The starting design is a 70-residue minibinder that lays its second helix across an NlpC/P60 domain-containing protein, with its third helix resting alongside. All structures and binding effects described here are computed, not measured.

Target sequence: MKYDDLLNVPFKKFGRDKSGFDCYGVVMECCKRAGTPLKDLYGGIVDLPAESVNDYISGGLNVRQIEEPKIGALIYSIYHGNTHVGYIVERGKVLHATMDKGVKISPLAVMKPIAYYEVINESDTL

Starting binder sequence: MSKEAEKILKQARKQVKKQPSKEDAEYILSSGLLMVYLSSVANPKLSKKEKKKINEKAAEVVEKELKKLQ

Early in helix 2, binder D24 forms a salt bridge with target K13, and binder Y27 lies against target K13, F14 and D22. Further along, binder L34, M35 and L38 meet a surface rich in tyrosines, while helix 3 touches target A50, V53, N54 and I57. Each trial mutates the best design so far, called the template.

## Trial 1: M35Q, A59G, E63H

After M35Q, A59G and E63H, predicted binding improves. Binder Q35 hydrogen-bonds to target Y76 and T83, where methionine only packed, and H63 adds a hydrogen bond to the backbone of target L48. Binder G59 keeps little of alanine's contact. The new bonds plausibly help, but the pose also shifts and no mutation is isolated. All three enter the template.

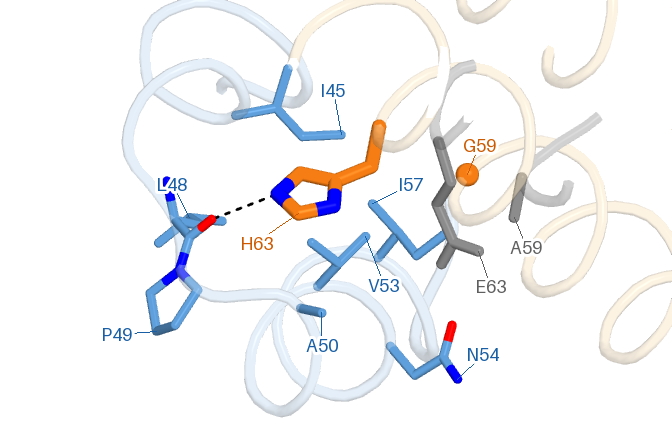
E63H and A59G near target L48, A50 and V53, with old side chains gray, new ones orange and target residues blue. The close-ups each come from a single predicted structure, whose polar contacts are dashed; only those that persist from model to model count as bonds in the text.

## Trial 2: Y27M

Against the template, Y27M is predicted to give a far poorer binder. Methionine still reaches target K13 and F14 but loses F11 and D22. A broad aromatic ring probably covers this loop surface better than a slender, flexible chain.

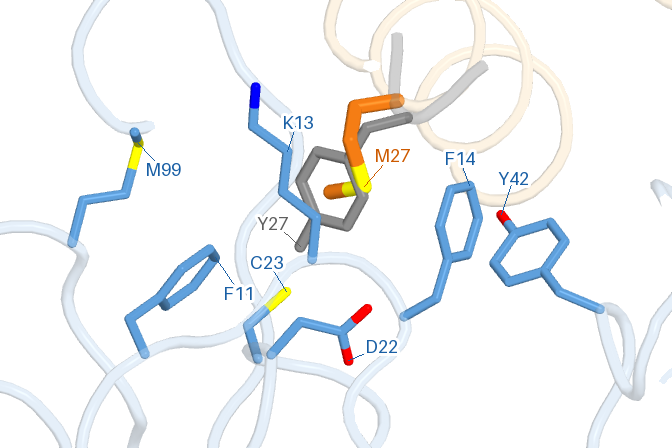
Y27M beside target F11, K13, F14 and D22.

## Trial 3: L34I, L38F

All told, the L34I and L38F variant is expected to bind more weakly. Binder I34 loses target T83, while F38 adds target Y24 and V85. Either isoleucine's branching near the backbone or the larger ring may fit less well than leucine.

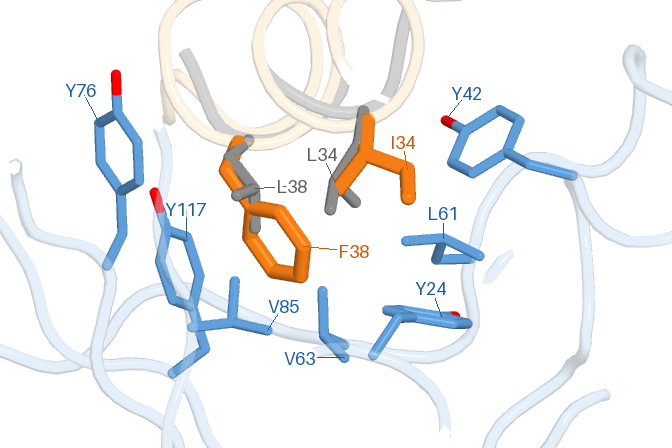
L38F and L34I among target Y24, Y42, V85 and Y117.

## Trial 4: S39E

With S39E, the modelled association improves. Serine scarcely reaches target Y76, whereas the longer glutamate lies against it and forms a hydrogen bond. A carboxylate is a good acceptor for a tyrosine hydroxyl, which likely explains the gain. The template now includes E39.

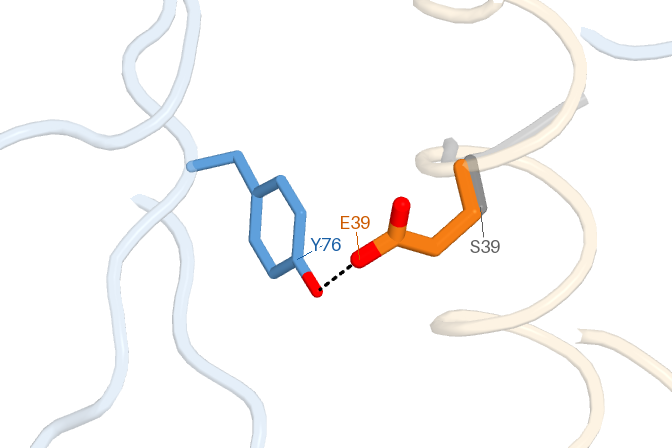
S39E next to target Y76.

## Trial 5: S30F, L38W

The predicted change in binding for S30F and L38W is a large decrease. Binder F30 extends to target I45 and V46, and W38 to target V63, but binder Q35 loses its bond to target Y76 and binder V41 leaves target V63 and R64. The added bulk may displace useful neighbours.

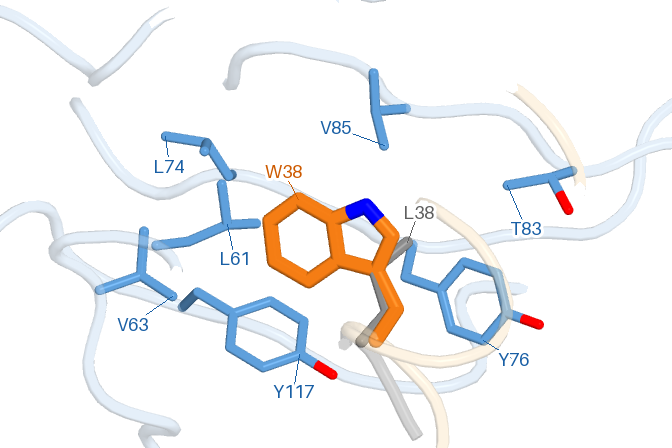
L38W among target L61, V63, Y76 and Y117.

## Trial 6: S30E, L33F, Q35N

Computed binding after S30E, L33F and Q35N deteriorates sharply. Binder E30 bonds to the backbone of target G43, and F33 meets target I45 and I57. However, N35 makes neither of glutamine's bonds to target Y76 and T83, and binder E39 loses its bond too. Asparagine may be too short, though its effect cannot be separated from the others.

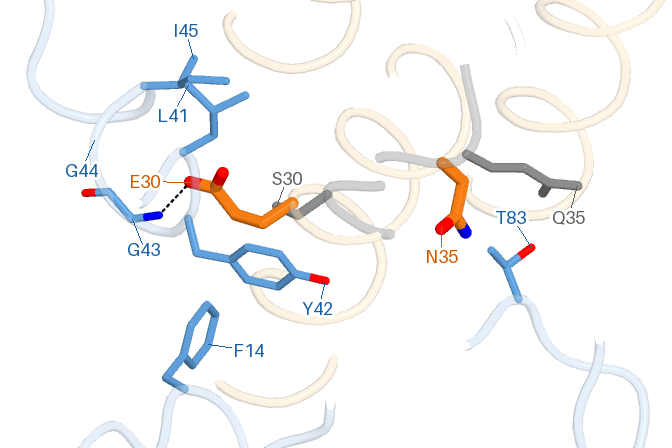
S30E and Q35N with target F14, Y42, G43 and T83.

## Trial 7: Y27M, E39F, N55V

Relative to the template, Y27M, E39F and N55V are predicted to leave a much poorer binder. Methionine gives up target D22, phenylalanine cannot hydrogen-bond to target Y76, and valine settles against target I57. Y27M was very costly alone, so this result says little about its companions.

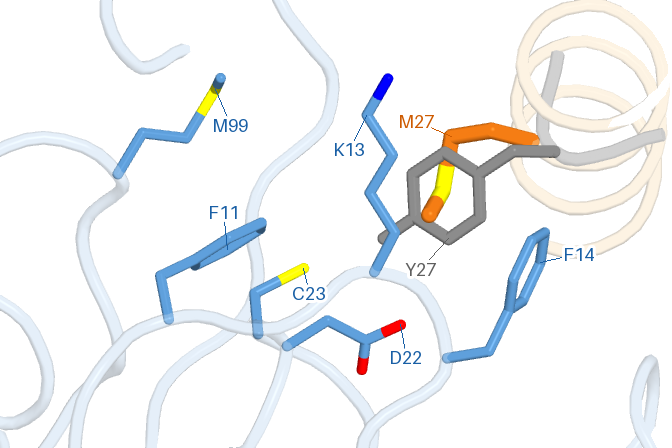
Y27M facing target K13, F14 and D22.

## Trial 8: V41W

Overall, the V41W variant binds far more weakly in the model. Valine sits against target V63, R64 and Y117; tryptophan keeps Y117 but trades the other two for L61. The indole is probably too large for valine's place on these strands.

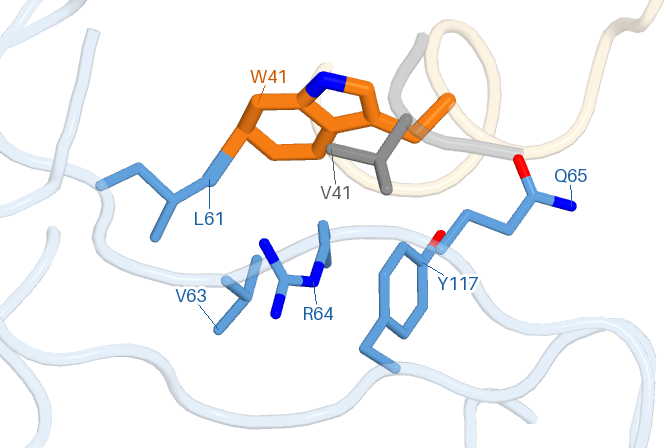
V41W near target L61, V63, R64 and Y117.

## Trial 9: L33F

With L33F, the predicted association deteriorates. Leucine only grazes target I45, whereas the ring engages target L41, I45 and I57. Further along the helix, though, binder L38 loses target V85 and binder V41 loses target V63, suggesting that local gains come at the expense of fit elsewhere.

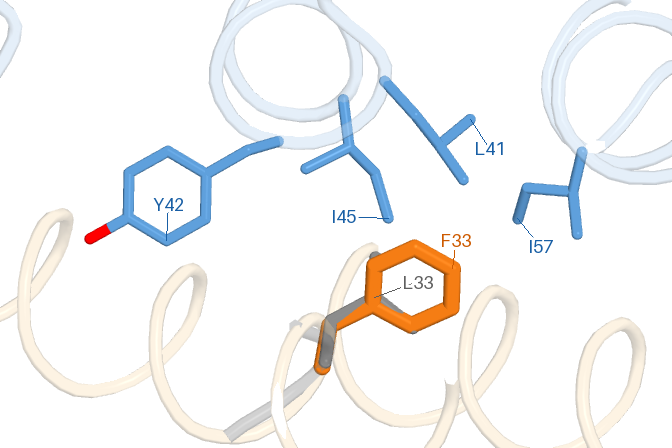
L33F among target L41, Y42, I45 and I57.

## Trial 10: L38G, E60L, H63W

For L38G, E60L and H63W, the computed effect is a steep drop in binding. Glycine keeps the backbone bond to target Y117 but removes leucine's packing against target L61, Y76, V85 and Y117, and may loosen the helix. That loss probably outweighs the firmer contact of L60 with target V53 and N54, and the added bond from W63 to the backbone of target I45.

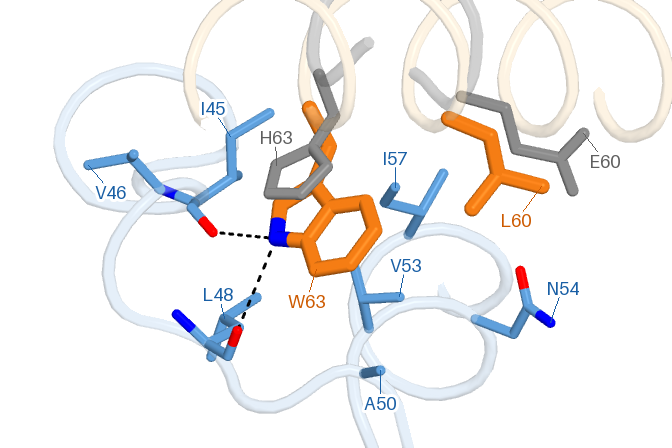
H63W and E60L beside target I45, L48, V53 and N54.

## Trial 11: Y37F

Predicted binding after Y37F remains comparable. The ring keeps target L41 and L61 and adds I57, so the hydroxyl appears dispensable among these aliphatic side chains. The template is unchanged.

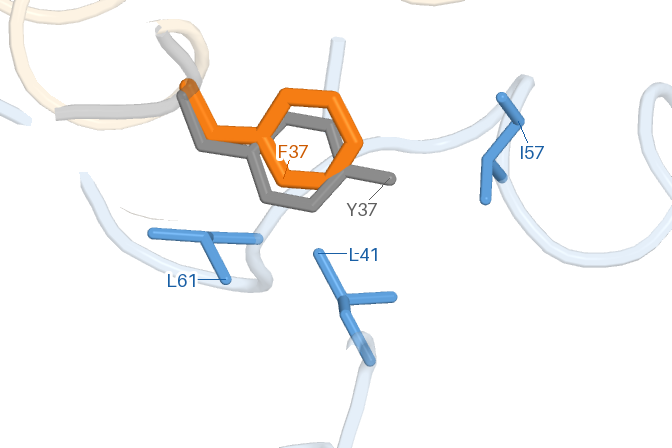
Y37F with target L41, I57 and L61.

## Trial 12: E26S, S31F, A42P

Against the template, E26S, S31F and A42P are predicted to make a poorer binder. Binder S26 retains target F14, F31 reaches target C23, Y42 and T83, and P42 rests on target Q65. These contacts do not explain the decline, although proline may strain the helix.

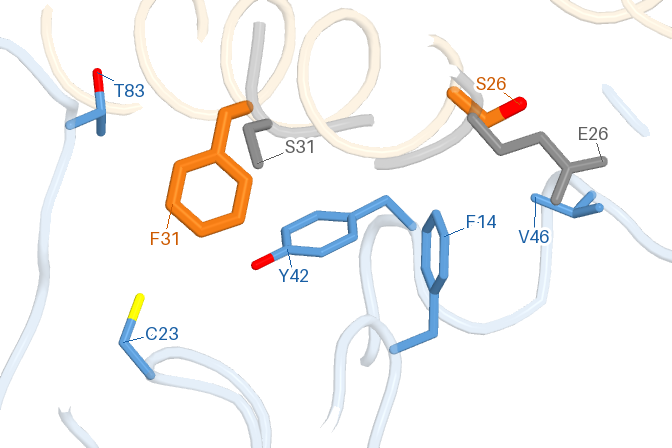
S31F and E26S near target F14, C23, Y42 and T83.

## Trial 13: H63K

On balance, the H63K variant is expected to bind more weakly. Lysine keeps target A50 and V53 but loses target I45 and the bond to the L48 backbone. Histidine's compact ring seems better able to combine packing with a well-placed polar group.

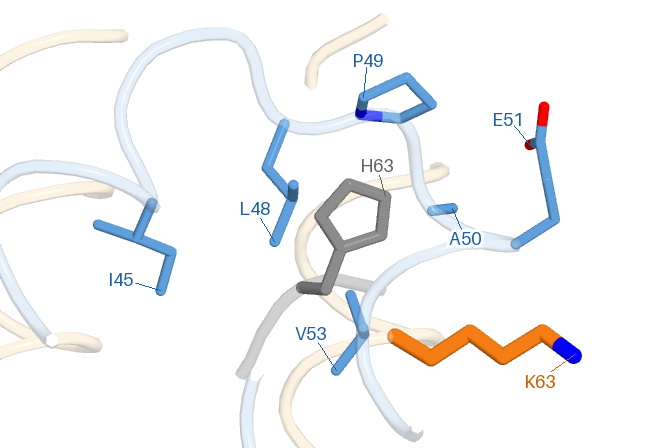
H63K beside target I45, L48, A50 and V53.

## Trial 14: E39I, K52F

With E39I and K52F, the modelled association deteriorates greatly. Isoleucine cannot hydrogen-bond to target Y76 and hardly touches it, while binder position 52 exchanges target L126 for S58. The result fits a need for a polar partner at binder position 39, though either mutation could contribute.

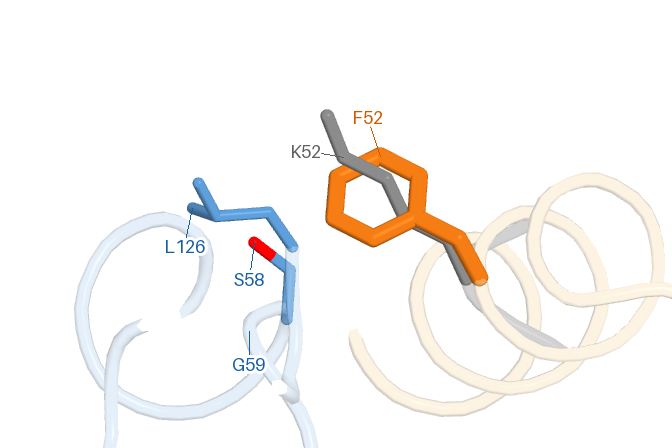
K52F near target S58, G59 and L126.

## Trial 15: Y37F, K52R

The predicted change in binding for Y37F and K52R is an increase. Binder F37 again adds target I57, R52 only brushes target L126 where lysine packed, and binder E56 gains target N54. Since Y37F alone was neutral, arginine or the pairing is the likely cause, but the contacts do not show why. Both mutations are carried forward.

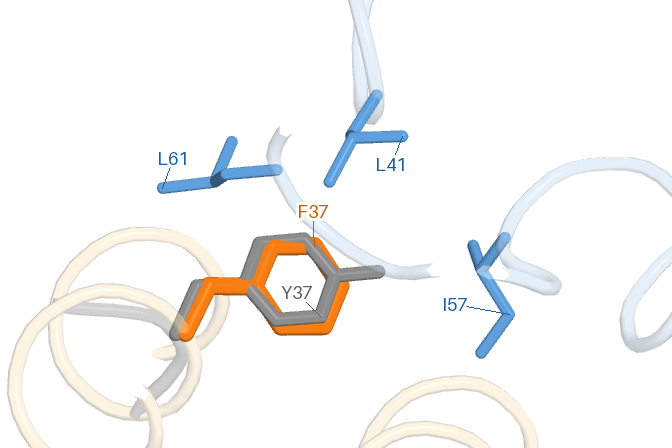
Y37F amid target L41, I57 and L61.

## Trial 16: Q35M, H63E

After Q35M and H63E, computed binding deteriorates sharply. Restoring these starting residues removes the hydrogen bonds from binder position 35 to target Y76 and T83, leaves binder E63 without a lasting contact, and shifts the pose. This supports the value of glutamine and histidine as a pair, without apportioning it.

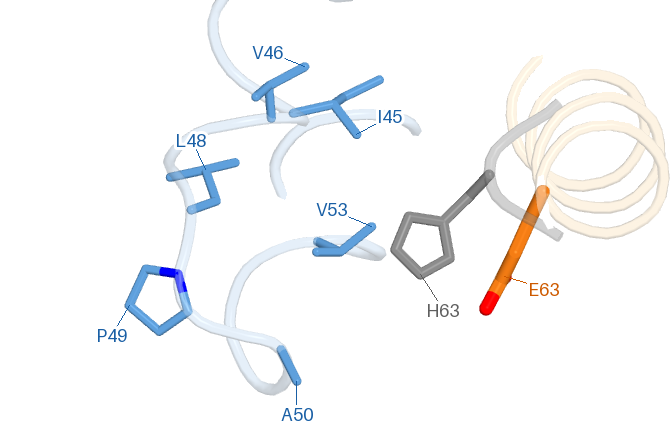
H63E near target I45, L48, A50 and V53.

## Trial 17: L33F

Against the updated template, L33F is predicted to give a poorer binder. The ring meets target L41 and I45, but binder F37, L38 and V41 lose target I57, L61 and V63, respectively. As before, extra bulk here appears to unsettle the following helical turns.

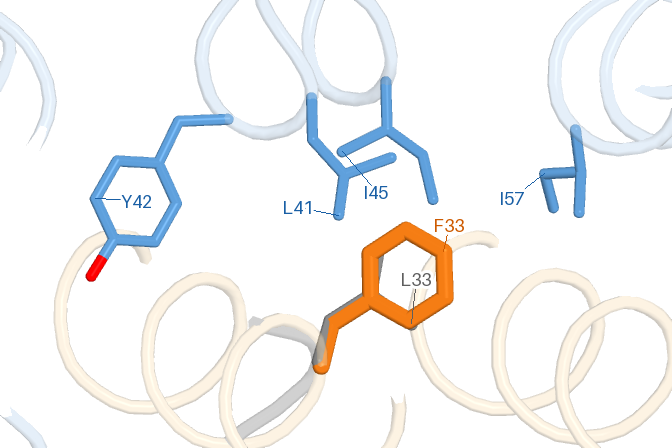
L33F beside target L41, Y42, I45 and I57.

## Trial 18: S40T, N55V

All told, the S40T and N55V variant is predicted to bind more strongly. Valine packs against target I57 and L61, where asparagine made only glancing contacts, while binder position 40 stays clear of the target. The better hydrophobic match is a plausible cause, though threonine could act indirectly. Binder Q35 loses its bond to target Y76, which is therefore unlikely to be essential. Both mutations join the template.

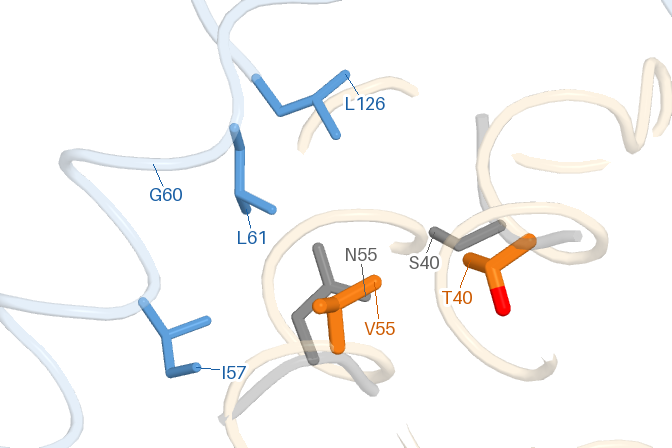
N55V and S40T with target I57, G60, L61 and L126.

## Trial 19: F37H, L38F

With F37H and L38F, the modelled association weakens greatly. Binder H37 trades target V63 for G60, and F38 adds target Y24 and L74, while binder L34 loses target T83 and binder V55 loses target L61. A polar ring among leucines may be unfavourable, as may crowding at binder position 38. Neither mutation is kept.

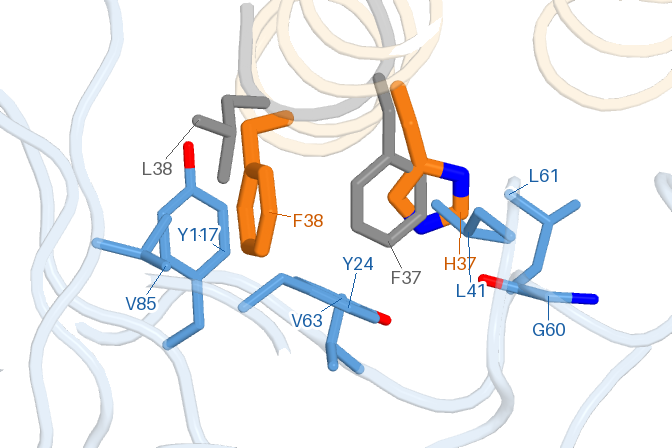
L38F and F37H among target Y24, L41, L61 and Y117.

## The resulting design

The best design is that of trial 18, carrying M35Q, Y37F, S39E, S40T, K52R, N55V, A59G and E63H. It is predicted to bind far better than the start, with a confidently modelled interface.

Final binder sequence: MSKEAEKILKQARKQVKKQPSKEDAEYILSSGLLQVFLETVANPKLSKKEKRKIVEKAGEVVHKELKKLQ

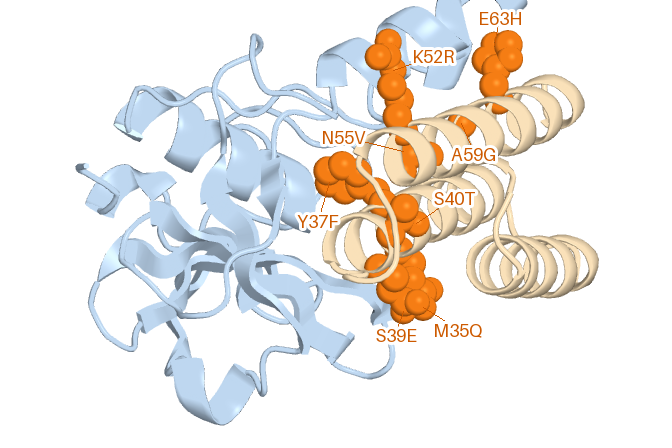
The final complex, with the target pale blue, the binder pale orange and side chains that differ from the start as orange spheres.

The predictions favour a binder whose second helix combines close-fitting nonpolar groups with a few well-placed polar ones. Tyrosine at binder position 27 covers target F11, K13, F14 and D22. Leucines at 34 and 38, phenylalanine at 37 and valine at 41 follow the target surface around L41, V63, V85 and Y117. Glutamine at 35 and glutamate at 39 supply hydrogen bonds to target T83 and Y76. On helix 3, the models favour histidine at 63 against the backbone of target L48 and, on evidence from paired mutations only, valine at 55 and arginine at 52.

They disfavour replacing these hydrogen-bonding side chains, removing the ring at binder position 27, and placing large aromatics at 33 or 41. Every variant that replaced binder L38 also fared worse, though always with other mutations present. On this target, a larger side chain often touches more residues while predicted binding falls, so a new contact should be weighed against those it displaces.